# Fitting a minibinder to a replication factor A domain

How do you grip a surface where grease and charge sit side by side? The site before us mixes leucines, an isoleucine and a phenylalanine with aspartates, glutamates and lysines, spread over helices, strands and loops. A binder has to cover the nonpolar groups without stranding the charged ones away from water.

Our target is a replication factor A C-terminal domain-containing protein from Thalictrum thalictroides. Every structure and binding outcome here comes from computation, and none has been measured.

The target sequence: MAFNNTTPPTKSGTKRTLHQQSITPISEIAPRIAEAIKPFSIVCEATITAVHHDQGFLYDACTGCTKAVSKRGGSYWCYKCKELVDEPDIRLRIQFEIEDETAKQDITVFEEQAKKLLGKSLNDLLDLSAQENGKTLVNEALDQIVGKRLRFYIRISEFNLTNPDSPPTAQKFSEATEKEAKNPKQN

Our starting design, a helical minibinder of 69 residues: VSDEEELRELVAAADARQRQGMPSKSQLRGFLRFMLNSDNEKLARIARRRFRKYWRRNRRYFDRRLRKQ

Predicted structure:
Amino acid sequence: MAFNNTTPPTKSGTKRTLHQQSITPISEIAPRIAEAIKPFSIVCEATITAVHHDQGFLYDACTGCTKAVSKRGGSYWCYKCKELVDEPDIRLRIQFEIEDETAKQDITVFEEQAKKLLGKSLNDLLDLSAQENGKTLVNEALDQIVGKRLRFYIRISEFNLTNPDSPPTAQKFSEATEKEAKNPKQN
Amino acid sequence: VSDEEELRELVAAADARQRQGMPSKSQLRGFLRFMLNSDNEKLARIARRRFRKYWRRNRRYFDRRLRKQ
């Protein structure tokens, strides 16, 4: 039995060099989640304003499919494989806040996209954690992404539709369009 | 269950797995969570020390599994 028949497969490698011009203001995300019946994708251009250090940089991953697993008592459940997982893998994940002129939004980024954004692998972050002042070093490494303005390709999943407080995933990102900030604040 | 008792149980579980030669990635995550998030400075320091030892002792074992698995 298929776990999630309504979720479209992730399409990596979209070879559209043309700029997708359907930029969604962040303020429209919550209303669209409230109205949506099916998963959807949006593009936002926004600046990273904070990394959620208390969320760490790891997630528990299914050993069969690498999707995040949920803790169930003394074990874990993979909703894609529909199986219990006793000893999940750990994989790279960061959560951070992005902001445009309309609102703020929490976003999750996984694995290769998180590595690309941070310039550091999971092992690099674990090595930092093990050093003297490791908490400080890790938080500084995570914070170096703050201030970047990017184009985020965001997936609103079935889980997000039923759990609107859950941060959606940016499945990829690219450089933002060269777009002036609306009258940047002066002293 | 208090945070102190939870950390003690995590330490005991990690020690048991180390004796079996089967260190667990979930203990790494557990120690890291306490290290990063505990309001109790003493517990955070204990978790950090255990994380450092556990990661350094077992990193070759974990590195092969993290990369290849």

Each step alters the binder and is compared with the best design so far.

## Leu32 to Phe and Met35 to Gln

We begin on the binder's second helix, where Leu32 rests against the target's Phe57 and Leu58, and Met35 grazes its Ser129 and Lys135. Carrying Phe32 and Gln35, the binder is predicted to attach far less firmly. No reliable pose emerges. The ring may crowd its neighbors, or the amide may lack a partner; we cannot separate the two.

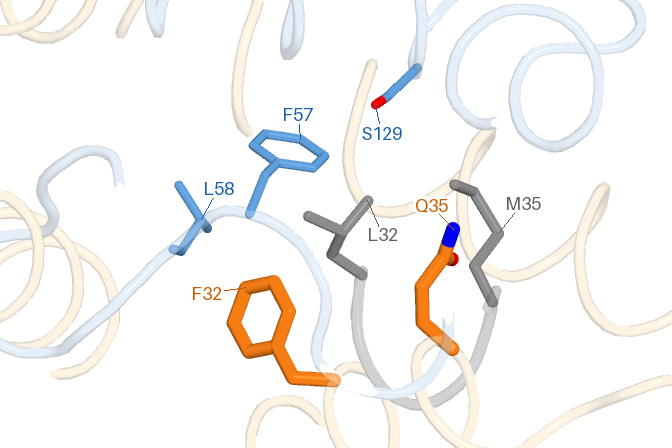
Leu32 to Phe and Met35 to Gln, overlaid on the earlier pose near target Phe57, Leu58 and Ser129, with old side chains gray, new ones orange and target residues blue. These views use one predicted model apiece and draw its polar contacts as dashes; only those that persist from model to model count as bonds in the text.

## Ser26 to Glu and Arg29 to Pro

On the same helix, Ser26 has no lasting contact, while Arg29 lies against the target's Leu58 and forms a salt bridge with its Asp60. Substituting Glu26 and Pro29 greatly destabilizes the modelled complex, leaving its geometry uncertain. Proline disrupts helices and glutamate could repel nearby target acids, so either may be responsible.

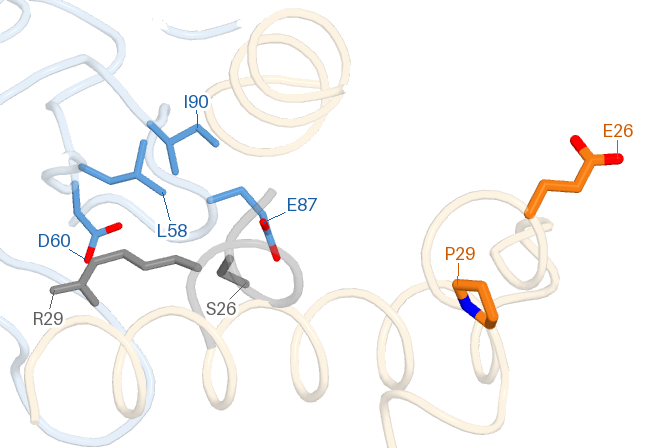
Arg29 to Pro and Ser26 to Glu, overlaid on the earlier pose near target Leu58, Asp60, Glu87 and Ile90.

## Phe51 to Asp

Over on the binder's third helix, Phe51 covers the target's Leu126, Ser129 and Ala130. With aspartate here, the binder is expected to bind much less strongly. It finds no dependable placement, probably because a short, charged group cannot replace a ring on this largely nonpolar patch.

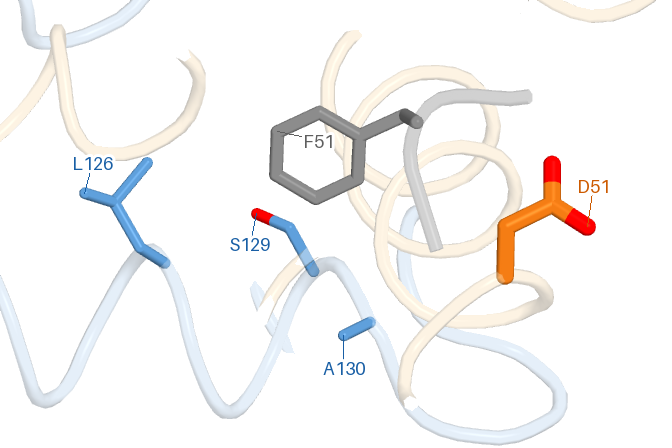
Phe51 to Asp, overlaid on the earlier pose near target Leu126, Ser129 and Ala130.

## Phe51 to Ile and Asp63 to Glu

Now take Phe51 off that patch in favor of isoleucine, and lengthen Asp63, which hydrogen-bonds to the target's Asn123, to glutamate. Predicted binding goes down sharply, with no trustworthy pose. Perhaps being hydrophobic is not enough at position 51, although the second change clouds that inference.

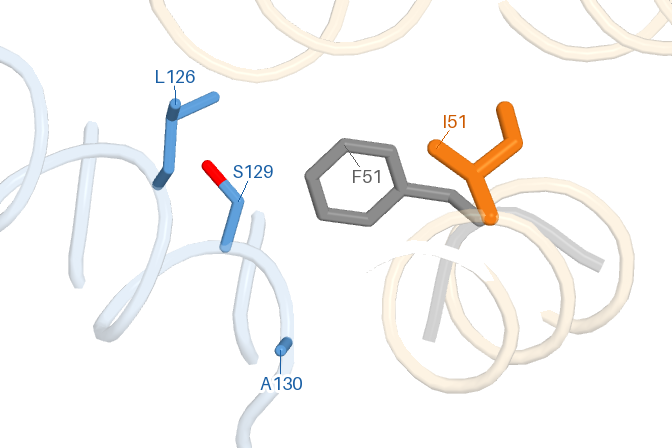
Phe51 to Ile, overlaid on the earlier pose near target Leu126, Ser129 and Ala130.

## Met35 to His

Met35, remember, only brushes the target's Ser129 and Lys135. Carrying histidine instead, the binder should attach far less firmly, according to the prediction. Its placement becomes uncertain, and such faint original contacts do not explain why.

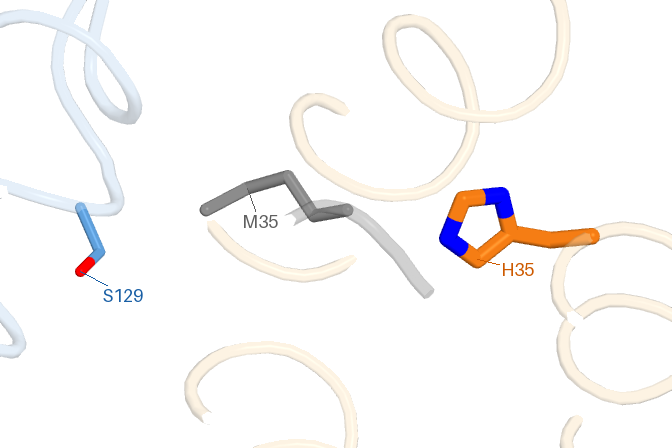
Met35 to His, overlaid on the earlier pose near target Ser129.

## Arg17 to Phe

Arg17 reaches from the binder's first helix to form a salt bridge with the target's Glu87. Changing it to phenylalanine strongly destabilizes the computed complex. No convincing pose remains. A ring cannot supply that charge pairing, though the change might also disturb the binder's own fold.

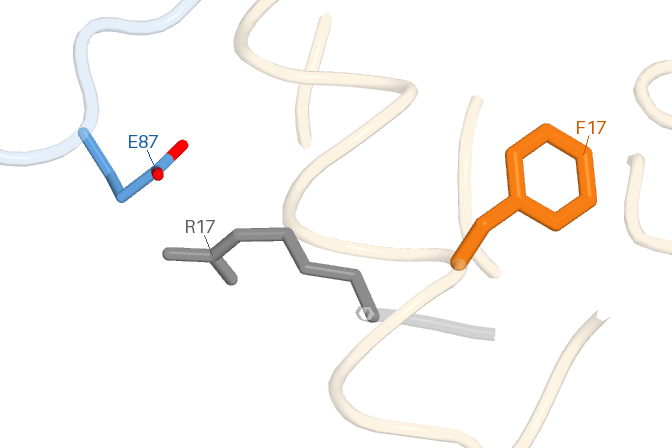
Arg17 to Phe, overlaid on the earlier pose near target Glu87.

## Arg52 to Lys

On the third helix, Arg52 leans on the target's Ala130 and hydrogen-bonds to its backbone. Given lysine here, the binder is predicted to bind about as strongly. Lys52 keeps the packing and loses the hydrogen bond, suggesting that this bond is dispensable when a long, positive side chain remains. We keep arginine.

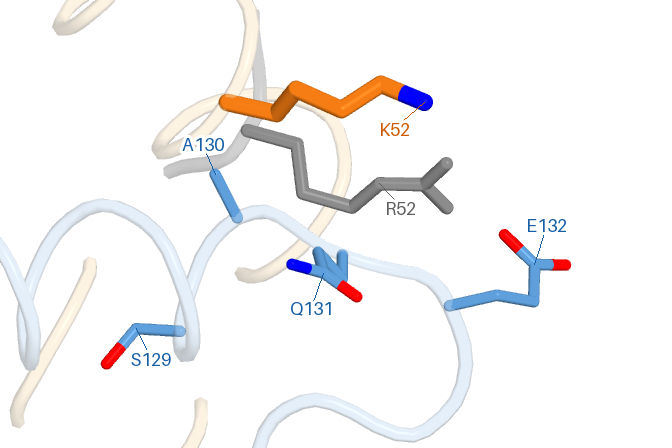
Arg52 to Lys beside target Ser129, Ala130, Gln131 and Glu132.

## Ser26 to Arg and Phe51 to Asp

Here Ser26, without a regular partner, becomes arginine, while Phe51 trades its contacts with the target's Leu126, Ser129 and Ala130 for an aspartate. Expected binding drops steeply, and the pose is unreliable. Asp51 did that alone, so we learn only that Arg26 does not rescue it.

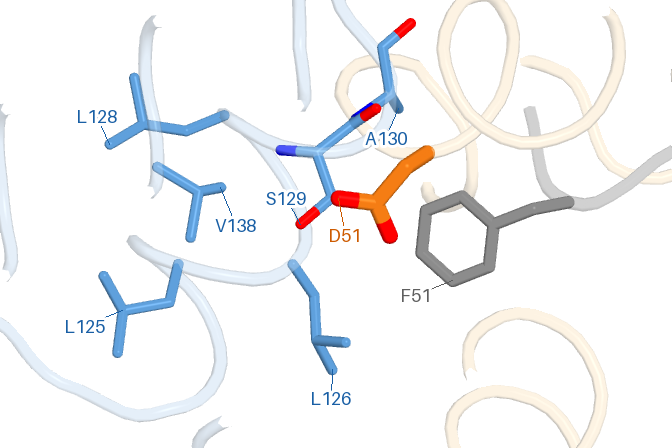
Phe51 to Asp, overlaid on the earlier pose near target Leu126, Ser129, Ala130 and Val138.

## Phe51 to Arg

What about a long, positive side chain where Phe51 meets the target's Leu126 and its neighbors? Carrying Arg51, the binder is predicted to attach much less firmly, without a credible pose. Taken together, these replacements suggest that the patch prefers a broad, uncharged ring.

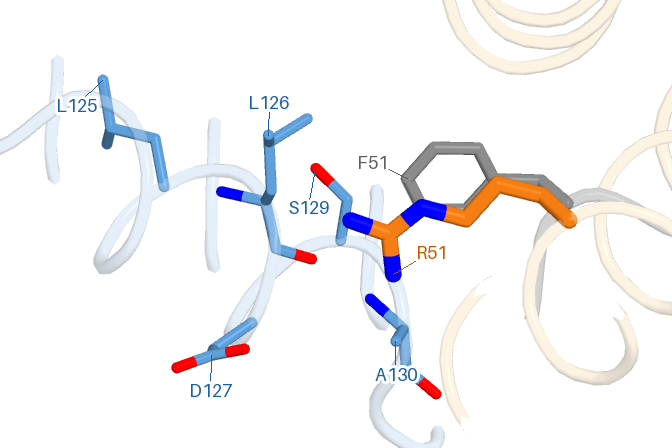
Phe51 to Arg, overlaid on the earlier pose near target Leu126, Asp127, Ser129 and Ala130.

## Arg29 to His

We return to Arg29, with its packing on the target's Leu58 and its salt bridge to Asp60. Changing it to histidine greatly stabilizes the modelled complex. His29 touches both Leu58 and Tyr59 and hydrogen-bonds to Asp60, while the binder's Lys25 gains a backbone hydrogen bond to the target's Glu87. A compact polar ring probably lets the helix sit more snugly while still satisfying the aspartate. This becomes the best design so far, and we carry His29 forward.

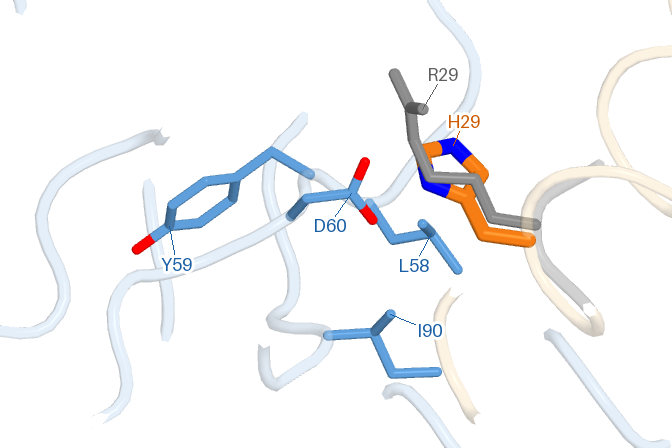
Arg29 to His beside target Leu58, Tyr59, Asp60 and Ile90.

## Leu66 to Ile

Near the end of the third helix, Leu66 now contacts the target's Leu122. With isoleucine here, the binder is expected to bind about as strongly. Ile66 makes no persistent contact, so that packing seems to contribute little. Leucine stays.

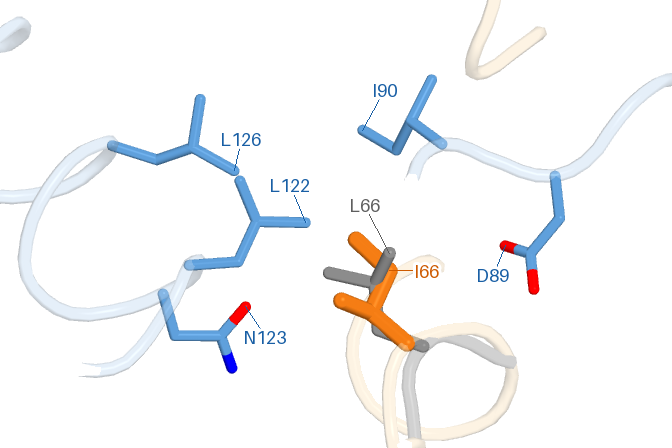
Leu66 to Ile near target Ile90, Leu122, Asn123 and Leu126.

## Ser26 to Tyr and His29 to Tyr

Ser26 now nestles against the target's Tyr76 and Pro88, and His29 against Leu58, Tyr59 and Asp60. If you make both tyrosine, predicted binding goes down a long way. The binder shifts, putting Tyr26 on the target's Glu87 and Tyr29 on its Ile90. Binder residues Ser24 and Lys25 lose their hydrogen bonds to Glu87, and Lys25 loses its salt bridge to Asp89. The added bulk probably does not fit, though we cannot blame either ring individually.

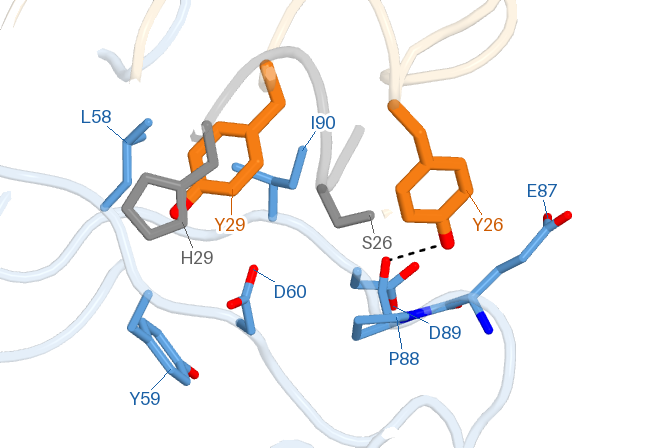
His29 to Tyr and Ser26 to Tyr near target Leu58, Tyr59, Asp60, Glu87, Pro88 and Ile90.

## Leu36 to Gly and Arg52 to Leu

Leu36, on the second helix, meets the target's Lys135 through packing and a backbone hydrogen bond; Arg52 holds its Ala130. Carrying Gly36 and Leu52, the binder is computed to attach far less firmly. Leu52 retains only the packing, and Gly36 hardly reaches Lys135. The binder's Arg48 gains hydrogen bonds to the target backbone at Ser129 and Gln131, but Leu32 leaves the target's Phe57 and Leu58, and Asn37 loses its bond to the target's Asp54. Glycine may loosen the second helix, though its effect is not isolated.

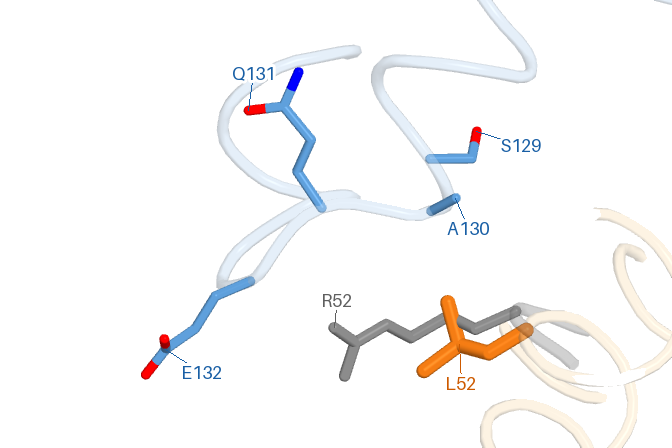
Arg52 to Leu beside target Ser129, Ala130, Gln131 and Glu132.

## Leu28 to Phe and Leu66 to Phe

Leu28, on the second helix, skims the target's Ile90, while Leu66 touches its Leu122. Making both phenylalanine greatly destabilizes the predicted complex. Phe28 does settle on Ile90, but Phe66 has no stable partner, and backbone hydrogen bonds vanish from the binder's Lys25 to Glu87 and from its Arg56 to Ala130. Added bulk may disturb how the helices sit, outweighing the new contact.

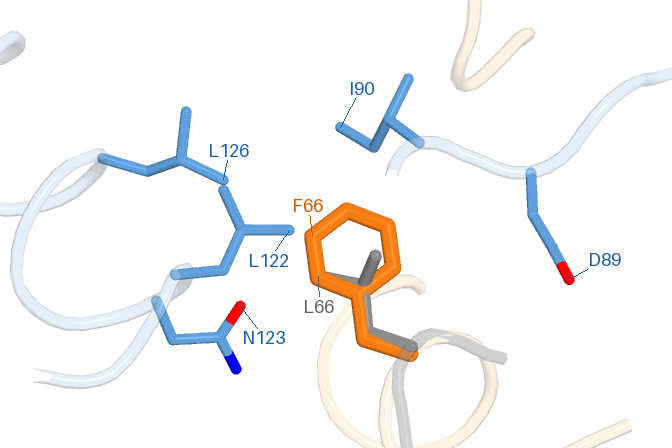
Leu66 to Phe near target Ile90, Leu122, Asn123 and Leu126.

## Met35 to Tyr and Asp63 to Lys

Met35 now rests on the target's Ser129, and Asp63 hydrogen-bonds to its Asn123. With Tyr35 and Lys63, the binder is predicted to bind more strongly. Tyr35 lies against Ser129 and Lys135 and hydrogen-bonds to the backbone of both. Lys63 lies along Asn123 and forms a salt bridge with the target's Asp127.

Elsewhere, the binder's Leu36 gains the target's Val138 and Arg48 bonds to the backbone of Glu132, while Leu32 loses Leu58 and Asn37 loses its hydrogen bond to Asp54. Tyrosine may have a reach that glutamine and histidine lack, and lysine complements a nearby acid, but the credit belongs to the pair. Both changes join the best design so far.

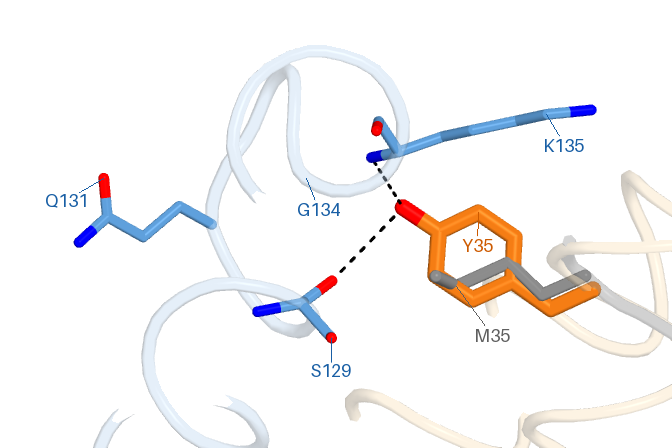
Met35 to Tyr beside target Ser129, Gln131, Gly134 and Lys135.

## Leu66 to Val and Gln69 to Glu

Leu66 now touches the target's Ile90, Leu122 and Asn123. The binder's terminal Gln69 rests on Asp89 and makes backbone hydrogen bonds with Ile90 and Arg91. If you introduce Val66 and Glu69, predicted binding stays roughly put. Neither keeps a regular contact, and Arg48 loses its bond to the Glu132 backbone. This end of the binder apparently bears little load, and we adopt neither change.

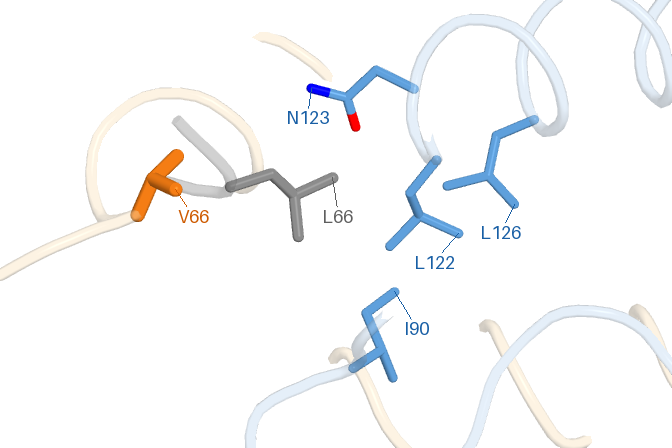
Leu66 to Val near target Ile90, Leu122, Asn123 and Leu126.

## What this target wants

The best design overall carries Arg29 to His, Met35 to Tyr and Asp63 to Lys. It has a confidently modelled interface and is predicted to bind far better than the start.

Its sequence: VSDEEELRELVAAADARQRQGMPSKSQLHGFLRFYLNSDNEKLARIARRRFRKYWRRNRRYFKRRLRKQ

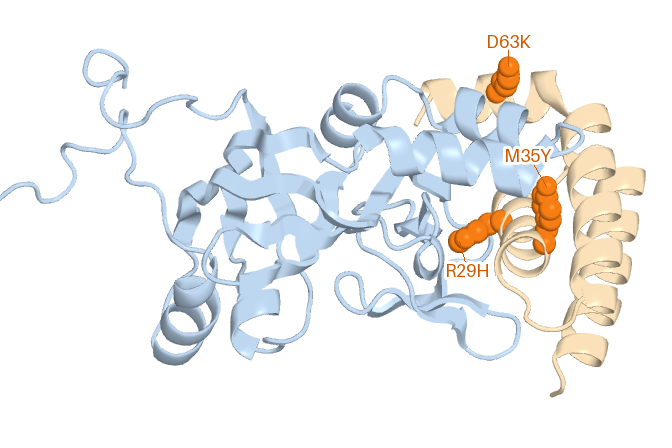
The final complex, with the target pale blue, the binder pale orange and side chains that differ from the start as orange spheres.

On the binder's second helix, the predictions favor a compact, hydrogen-bonding ring at 29, facing the target's Leu58, Tyr59 and Asp60. They favor tyrosine at 35, against Ser129 and Lys135, at least together with Lys63. Small Ser26 and the leucines at 32 and 36 are worth keeping, though they were only changed in pairs.

On the third helix, they favor phenylalanine at 51 over the target's Leu126, Ser129 and Ala130, and arginine or lysine at 52. Positive side chains meet the target's acids throughout the model: Lys25 at Asp89, Arg48 and Arg52 at Glu132, and Arg59 and Lys63 at Asp127. Keep Arg17 too, although it makes no steady contact in the final pose. Positions 66 and 69 tolerate conservative changes.

The predictions argue against either charge at 51, histidine at 35 and phenylalanine at 17. With less certainty, they discourage proline or glycine within the second helix, and paired large rings at 26 and 29 or at 28 and 66.